Student: What surface of the target does this minibinder cover?

Tutor: It covers an arginine-rich helix and neighbouring loops of the peptidyl-Asp metallopeptidase from Streptomyces. All structures and effects discussed here come from computation, not from experiment.

Student: Here is the target sequence: MPASAQRIATRMNRSLAASGLCGIIRVVHPYTATGYGGSEEFRTAHTTLKNHTAGLGRQVHEQRARYGADLVTLLVDRPERGGGTADYTPALDSSTDEYAYAVVDVDGIDLDSASHEIGHNPGLAHDRTTPAGNADGSMSVSRTRPYNTGWITEDGKHYTIMAYRSACGDRCRRISRFSGATATWKGLRLGDADNDGVRVLRETMPIVAGYRDQG

And here is the starting binder, 63 residues long: MKGKWEYVKAYPQVLYWPIVFRRGGEEDVIPVAMSPDASEEELREAIEIALEVVRDIHEEEDA

Backbone model:
């Protein structure tokens, strides 16, 4: 478990740095939650995680406060590989610290799935070609930051962390980077002014970093 | 001219270790959030994890 958390943070920090972002994700309290027994559907696990009054949710709420964790990610080991779900608020600000939870399957080796789910917490949506509603049901483009979407490369062969492979094609490969208006990879653009995840993260990561003061 | 600068807020930052890997003429740098006082064993573990990460990223991107 602690090694999995460090692998996730390391992968995401490399993706942030490769995208030209200065923020660093630090694992402040990796632990195995007691009393949480099931590999459930992601939405059920997410609901349980966020219920501050009972069971896993109360335990995690207390740990979040104790260790000053800005974000919380639950790692689950499901029979079905991969995936996850996460909080997303299109109007993220200093009062939205309850939209800070993600659930990610650790059984897959695809650490970019974890980066994808965690990327929702600071306000990133999917690619523009994914229908309204995703595995989580409702991650629409932000009206406040209407550039909060991922990217499918112009050659139709690659997609950024927040985009879906299904929107690109079954043979597409993910690039471990976020979309950005000036971002490029091997000569391919990774976004434009309307698809600029880097801009979102530059604006929202400082807000997220203030969710829990360690004062 | 522009307005006066004012202090707003300051947070302590955790130092990180840029871990550098090379493949031929190509370098990749993996930033790892870790204490500057990390033990040799902690650093070794961080390097092993970062190596897995760099290999996985480039295997996917190179394909």
């Amino acid at each position: 478990m602690p090694a999995s958390a460090q692998r996730i943070a390391t992968r995401m920090n490399r993706s942030l740095a490769a995208s030209g972002l200065c923020g660093i994700i630090r694992v402040v309290h990796p632990y195995t939650a007691t009393g949480y027994g099931g590999s459930e559907e992601f939405r059920t696990a997410h609901t349980t995680l966020k219920n501050h009054t009972a069971g896993l949710g109360r335990q995690v709420h207390e740990q979040r406060a104790r260790y000053g964790a800005d974000l919380v990610t639950l790692l689950v080991d499901r029979p079905e590989r991969g995936g996850g779900t996460a909080d997303y608020t299109p109007a993220l600000d200093s009062s939205t610290d309850e939209y800070a939870y993600a659930v990610v399957d650790v059984d897959g080796i695809d650490l970019d799935s974890a980066s994808h789910e965690i990327g929702h917490n600071p306000g990133l949506a999917h690619d523009r070609t994914t229908p309204a509603g995703n595995a989580d049901g409702s991650m629409s483009v932000s009206r406040t930051r209407p550039y909060n979407t991922g990217w499918i490369t112009e050659d139709g062969k690659h997609y950024t962390i927040m985009a879906y492979r299904s929107a690109c094609g079954d043979r597409c490969r993910r690039i471990s980077r976020f979309s950005g208006a000036t971002a490029t990879w091997k000569g391919l653009r990774l976004g434009d002014a309307d698809n600029d995840g880097v801009r979102v993260l530059r604006e929202t990561m400082p807000i997220v970093a203030g969710y829990r003061d360690q004062g | 001219m522009k307005g006066k600068w004012e202090y707003v807020k300051a947070y302590p930052q955790v130092l990180y270790w840029p871990i550098v890997f090379r493949r031929g003429g190509e370098e990749d740098v993996i930033p790892v959030a870790m204490s500057p006082d990390a033990s040799e064993e902690e650093l070794r573990e961080a390097i092993e994890i970062a190596l897995e990460v760099v290999r996985d990223i480039h295997e996917e991107e190179d394909a």

How do they meet?

Tutor: Binder helix residues Ile49, Val53 and Ile57 lie along the target helix, while Tyr16, Ile30, Pro31 and Ala33 add packing from the strands. Binder Asp28, Glu52 and Glu60 form salt bridges with target Arg14, Arg7 and Arg173, respectively. Each trial alters the best binder so far, called the baseline, and is judged against it.

Student: What happens in the first trial, with p.Glu52Ser and p.Ile57Phe?

Tutor: Predicted affinity falls, so neither change is kept. Both sit in the binder helix. Ser52 offers target Arg7 a hydrogen bond in place of a salt bridge. Phe57 retains isoleucine's contacts with target Arg11, Arg14 and Ser176 and adds Ala18, but the binder shifts, bringing its Glu60 near the similarly charged target Asp110. Either the lost charge pair or the bulky ring could be responsible.

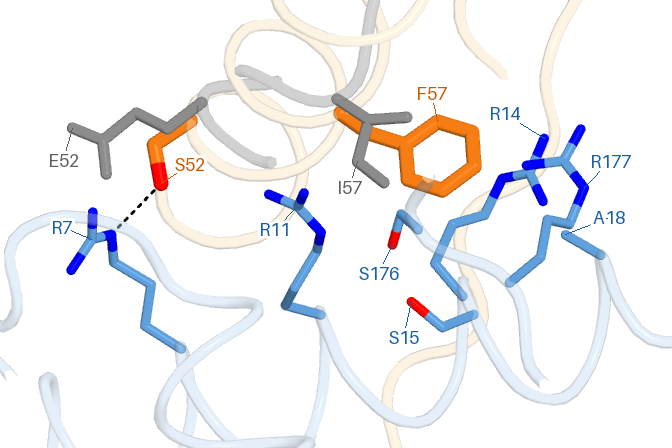
The changes p.Ile57Phe and p.Glu52Ser near target Arg7, Arg11, Arg14 and Ser176, with old side chains gray, new ones orange and target residues blue. Only one of the repeated predictions is pictured each time, with dashes for its possible hydrogen bonds; the discussion ignores those that don't recur across predictions.

Student: What about p.Tyr11Phe with p.Val29Ala?

Tutor: Predicted binding is about the same, and the baseline stays. Binder loop position 11 has no lasting contact with the target with either ring, and strand position 29 only grazes target Arg14 before and after. The hydroxyl and methyl groups removed seem to contribute little.

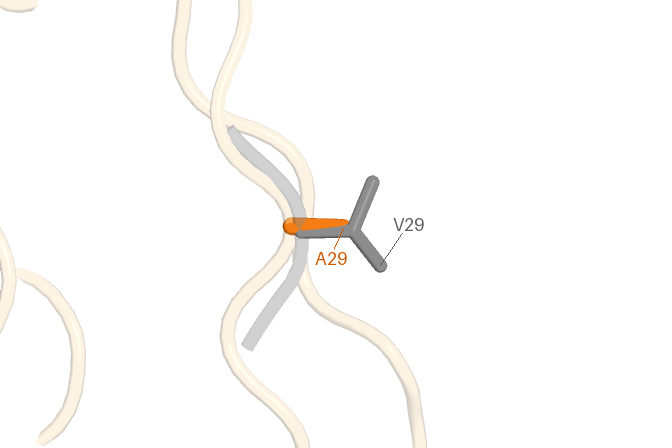
The change p.Val29Ala, with no target residue near enough to draw.

Student: And p.Asp28Gly with p.Asp62Thr?

Tutor: This pair is predicted to impair binding and is dropped. Glycine removes the carboxylate through which binder strand position 28 pairs with target Arg14. Binder loop position 62 merely brushes target Lys186 either way, so the missing salt bridge is the likelier cause.

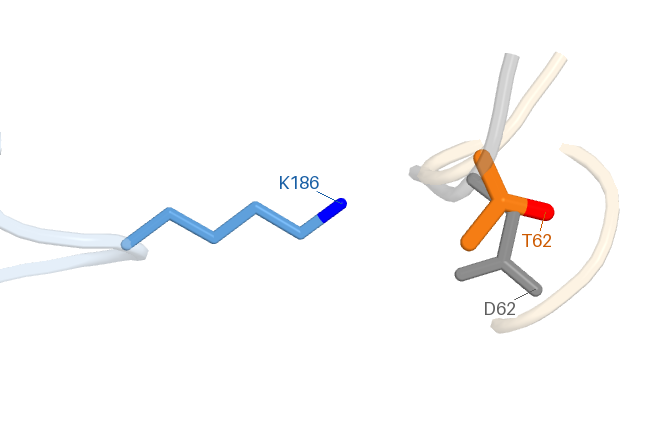
The change p.Asp62Thr beside target Lys186.

Student: How does p.Asp28Asn fare alongside p.Val29Ala?

Tutor: The modelled interaction gets weaker, so the baseline stands. Asparagine resembles aspartate in shape but is neutral, and the salt bridge to target Arg14 dwindles to a glancing contact. Binder Ala29 loses its faint touch on that arginine, and the binder shifts. Since p.Val29Ala appears tolerated in its other pairing, the charge at position 28 probably matters.

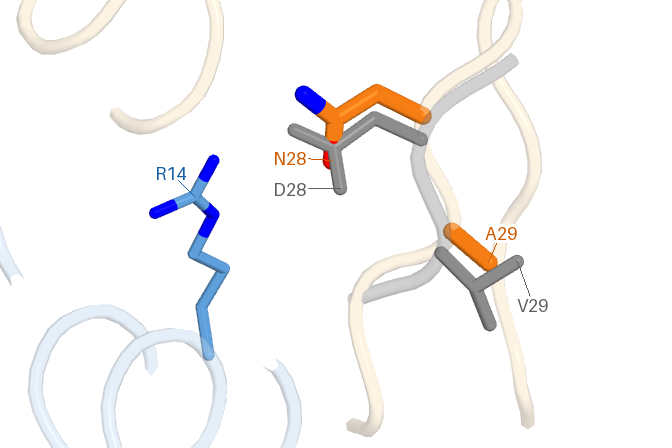
The changes p.Asp28Asn and p.Val29Ala beside target Arg14.

Student: What comes of p.Ile30Lys and p.Glu60Asp?

Tutor: Predicted affinity falls sharply, and both are discarded. In the baseline, binder Ile30 rests against target Arg14, while binder Glu60 pairs with target Arg173 and hydrogen-bonds to the backbone of Arg174. The variant cannot be placed reliably, so its contacts are unknown. Lysine might repel Arg14, and aspartate has less reach than glutamate, but the two effects cannot be separated.

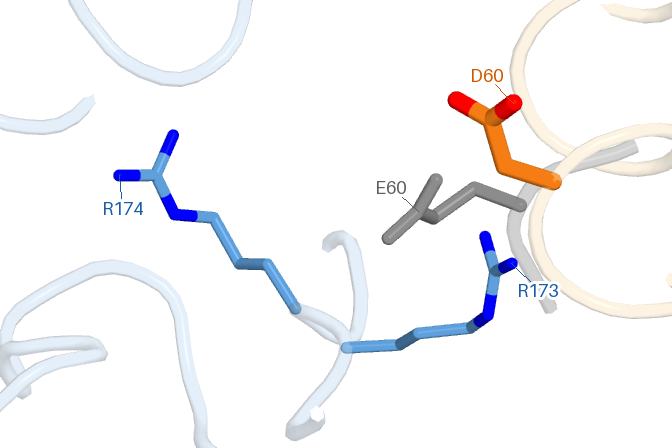
The change p.Glu60Asp, overlaid on the baseline pose, near target Arg173 and Arg174.

Student: What about p.Tyr11Leu with p.Glu60Ser?

Tutor: The modelled interaction is essentially unchanged, and neither is adopted. Binder position 11 still makes no stable contact. Ser60 gives up glutamate's salt bridge and hydrogen bond, only skimming target Arg173 and Arg174. That suggests the salt bridge is dispensable, and casts more suspicion on the lysine in the previous trial.

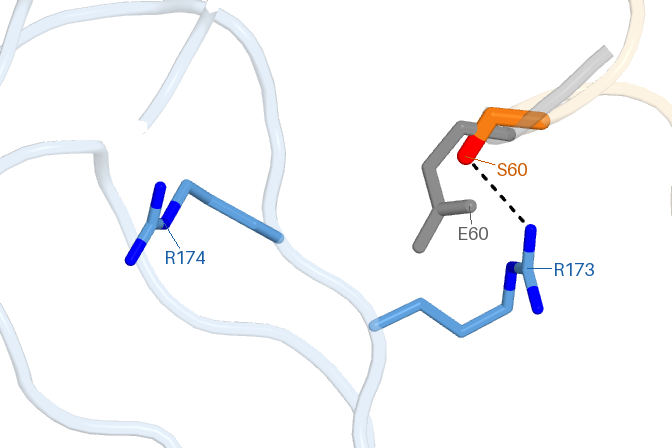
The change p.Glu60Ser near target Arg173 and Arg174.

Student: What do p.Asp28Glu and p.Asp62Glu do?

Tutor: Predicted affinity holds roughly level, leaving the baseline in place. Binder Glu28 still forms the salt bridge with target Arg14, and position 62 remains in marginal contact with target Lys186. Charge therefore seems more important than length at position 28, perhaps because a flexible arginine can meet either acid.

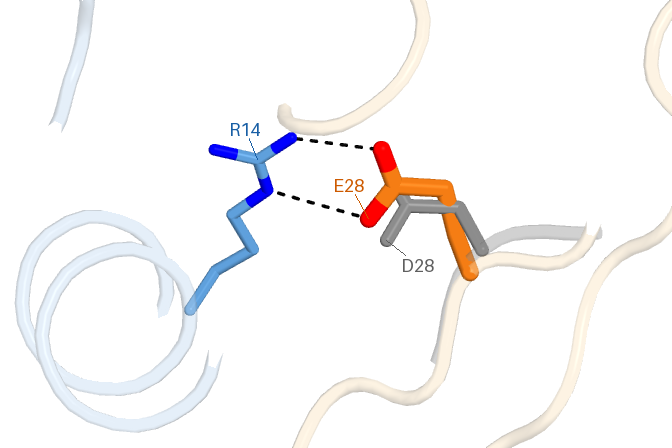
The change p.Asp28Glu beside target Arg14.

Student: And p.Glu59Ala alone?

Tutor: It makes no appreciable difference to predicted binding and is not taken up. Neither residue at this binder helix position engages the target steadily. Elsewhere, binder Pro31 loses its packing against target Ala17 and Ile24, apparently at little cost.

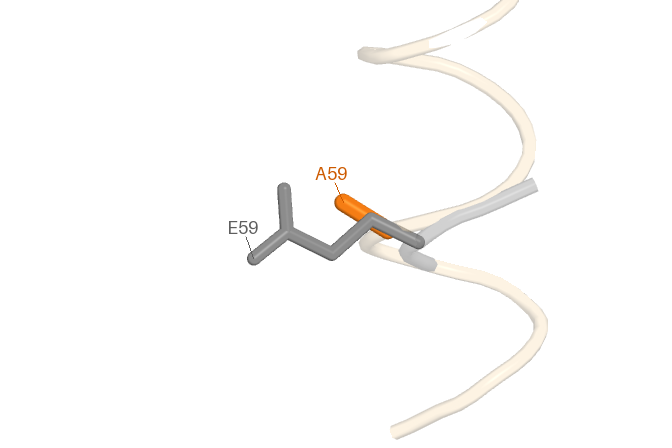
The change p.Glu59Ala, with no target residue within drawing range.

Student: How about p.Ala33Ile with p.Ala50Val?

Tutor: This variant is expected to be a weaker binder and is set aside. Locally, packing grows: strand residue Ile33 reaches target Ile24 as well as Arg26, and helix residue Val50 settles against target Thr10, which alanine hardly reaches. However, binder Ile57, Glu61 and Ala63 lose their packing against target Ser176, Trp185 and Arg173, respectively. Extra bulk in one area may unseat another.

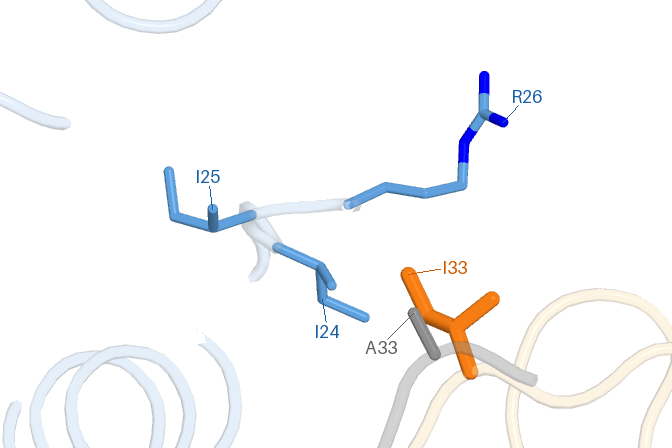
The change p.Ala33Ile near target Ile24, Ile25 and Arg26.

Student: What follows from p.Ile57Lys and p.Asp62Ser?

Tutor: They are predicted to diminish binding greatly and are not retained. No trustworthy arrangement of the complex emerges. Baseline Ile57 nestles among target Arg11, Arg14 and Ser176, so lysine would plausibly put a repulsive charge where a hydrophobic side chain fits. Binder Asp62 is peripheral, making its replacement the less likely cause.

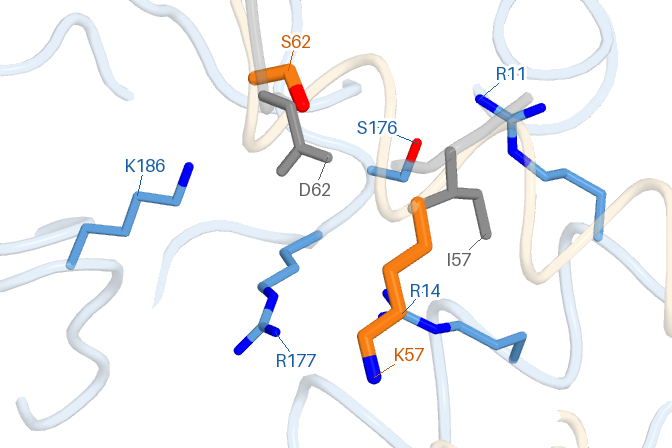
The changes p.Ile57Lys and p.Asp62Ser, overlaid on the baseline pose, near target Arg11, Arg14, Ser176 and Lys186.

Student: What about p.Glu45Ala with p.Glu60Gln?

Tutor: Together they are predicted to improve binding, and this becomes the baseline. Binder Gln60 gives up the salt bridge to target Arg173, though its backbone hydrogen-bonds to that residue. It keeps the bond to the backbone of target Arg174, packs against it, and gains hydrogen bonds to target Arg11, Asp112 and Ser176. An amide both donates and accepts hydrogen bonds, which may suit this site of mixed charge. Binder helix position 45 has no stable contact before or after, but its contribution cannot be excluded.

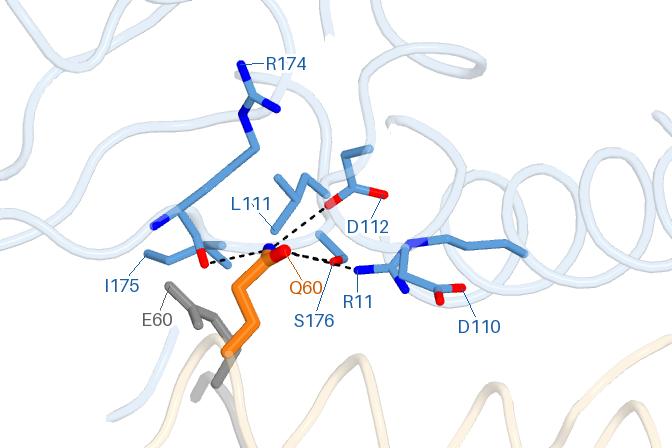
The change p.Glu60Gln among target Arg11, Asp112, Arg174 and Ser176.

Student: What does p.Arg55Glu do?

Tutor: Predicted affinity rises, and the change joins the baseline. Neither side chain at this binder helix position holds a target contact. Elsewhere, the backbone of binder Ala33 gains a hydrogen bond to target Gln6, while binder Pro31 leaves target Ala17. These contacts do not clearly explain the gain; a more negative binder may better complement the arginine-rich surface.

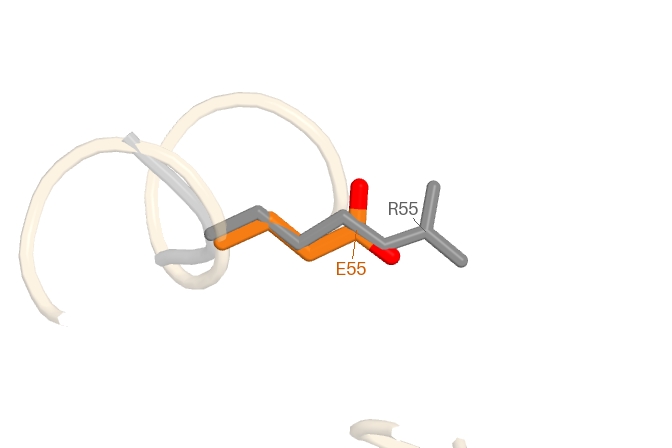
The change p.Arg55Glu, with no target residue close enough to show.

Student: And p.Glu59Asp with p.Gln60His?

Tutor: The modelled interaction gets weaker, so both are rejected. Binder His60 loses glutamine's hydrogen bonds and only brushes target Ile109, Arg173 and Arg174. Binder Asp59 loses a faint contact with target Arg173, and the pose moves. The rigid ring probably cannot place its polar atoms where the amide does.

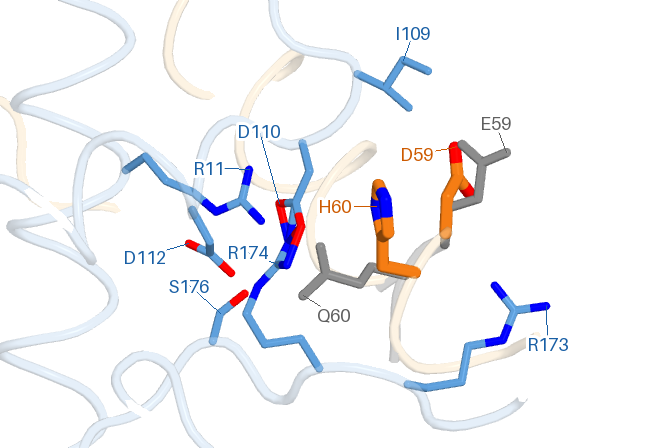
The changes p.Gln60His and p.Glu59Asp near target Arg11, Asp112, Arg173 and Arg174.

Student: How do p.Ala33Ser and p.Gln60Glu fare?

Tutor: They are predicted to impair binding, and the baseline is unchanged. Binder Ser33 keeps alanine's contacts with target Gln6 and Arg26. Binder Glu60, however, loses the hydrogen-bond network and just grazes target Arg173 and Arg174. Its carboxylate lacks the amide's donor and may be repelled by target Asp112, making it the likelier cause.

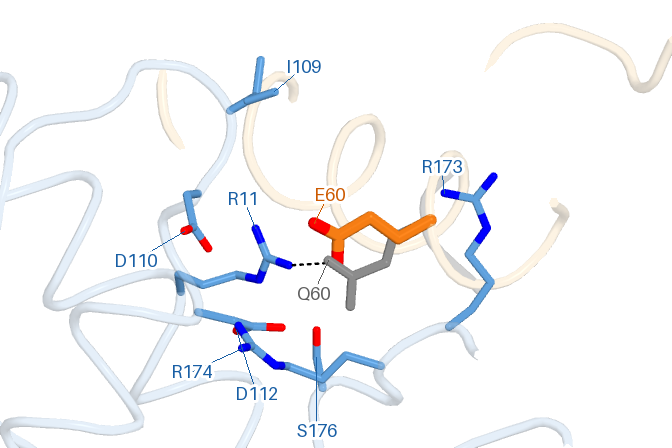
The change p.Gln60Glu near target Arg11, Asp112, Arg173 and Ser176.

Student: What about p.Val14Pro with p.Glu59Ala?

Tutor: This pair is predicted to boost binding, and both are carried forward. Binder loop position 14 has no steady contact with either residue, and Ala59 sheds only a light touch on target Arg173, so contacts do not explain the result. Proline might stiffen the loop. Although p.Glu59Ala alone is neutral on the starting design, the baseline now differs, so neither change gets sole credit.

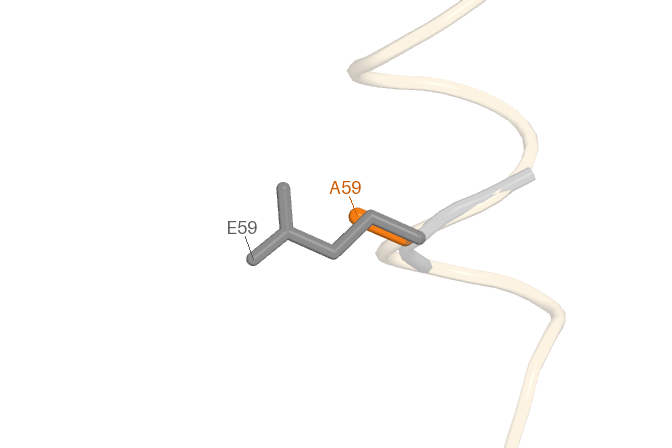
The change p.Glu59Ala, with no target residue near enough to appear.

Student: Which design is best overall?

Tutor: The one combining p.Val14Pro, p.Glu45Ala, p.Arg55Glu, p.Glu59Ala and p.Glu60Gln, which is expected to be a much stronger binder than the start. Its sequence is: MKGKWEYVKAYPQPLYWPIVFRRGGEEDVIPVAMSPDASEEELRAAIEIALEVVEDIHAQEDA

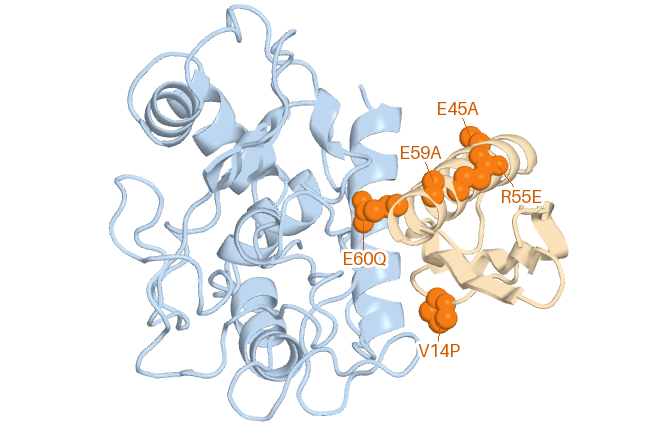
The final complex, with the target pale blue, the binder pale orange and side chains that differ from the start as orange spheres.

Student: So what does this target want from a binder?

Tutor: The predictions favor hydrophobic packing along the target helix, supplied by binder Ile30, Pro31, Ile49, Val53 and Ile57, with acids at binder positions 28 and 52 facing target Arg14 and Arg7. At binder position 60 they favor glutamine, hydrogen-bonded to target Arg11, Asp112 and Ser176, while binder Glu61 engages target Ile175, Ser176 and Trp185. Away from direct contact, glutamate is preferred to arginine at binder position 55.

The cautions come from paired changes and are less certain. In the binder, the predictions argue against neutralizing position 28, replacing Gln60 with histidine or glutamate, adding bulk at 33 and 50 together or at 57, and especially placing lysine at 30 or 57, beside the target's arginines.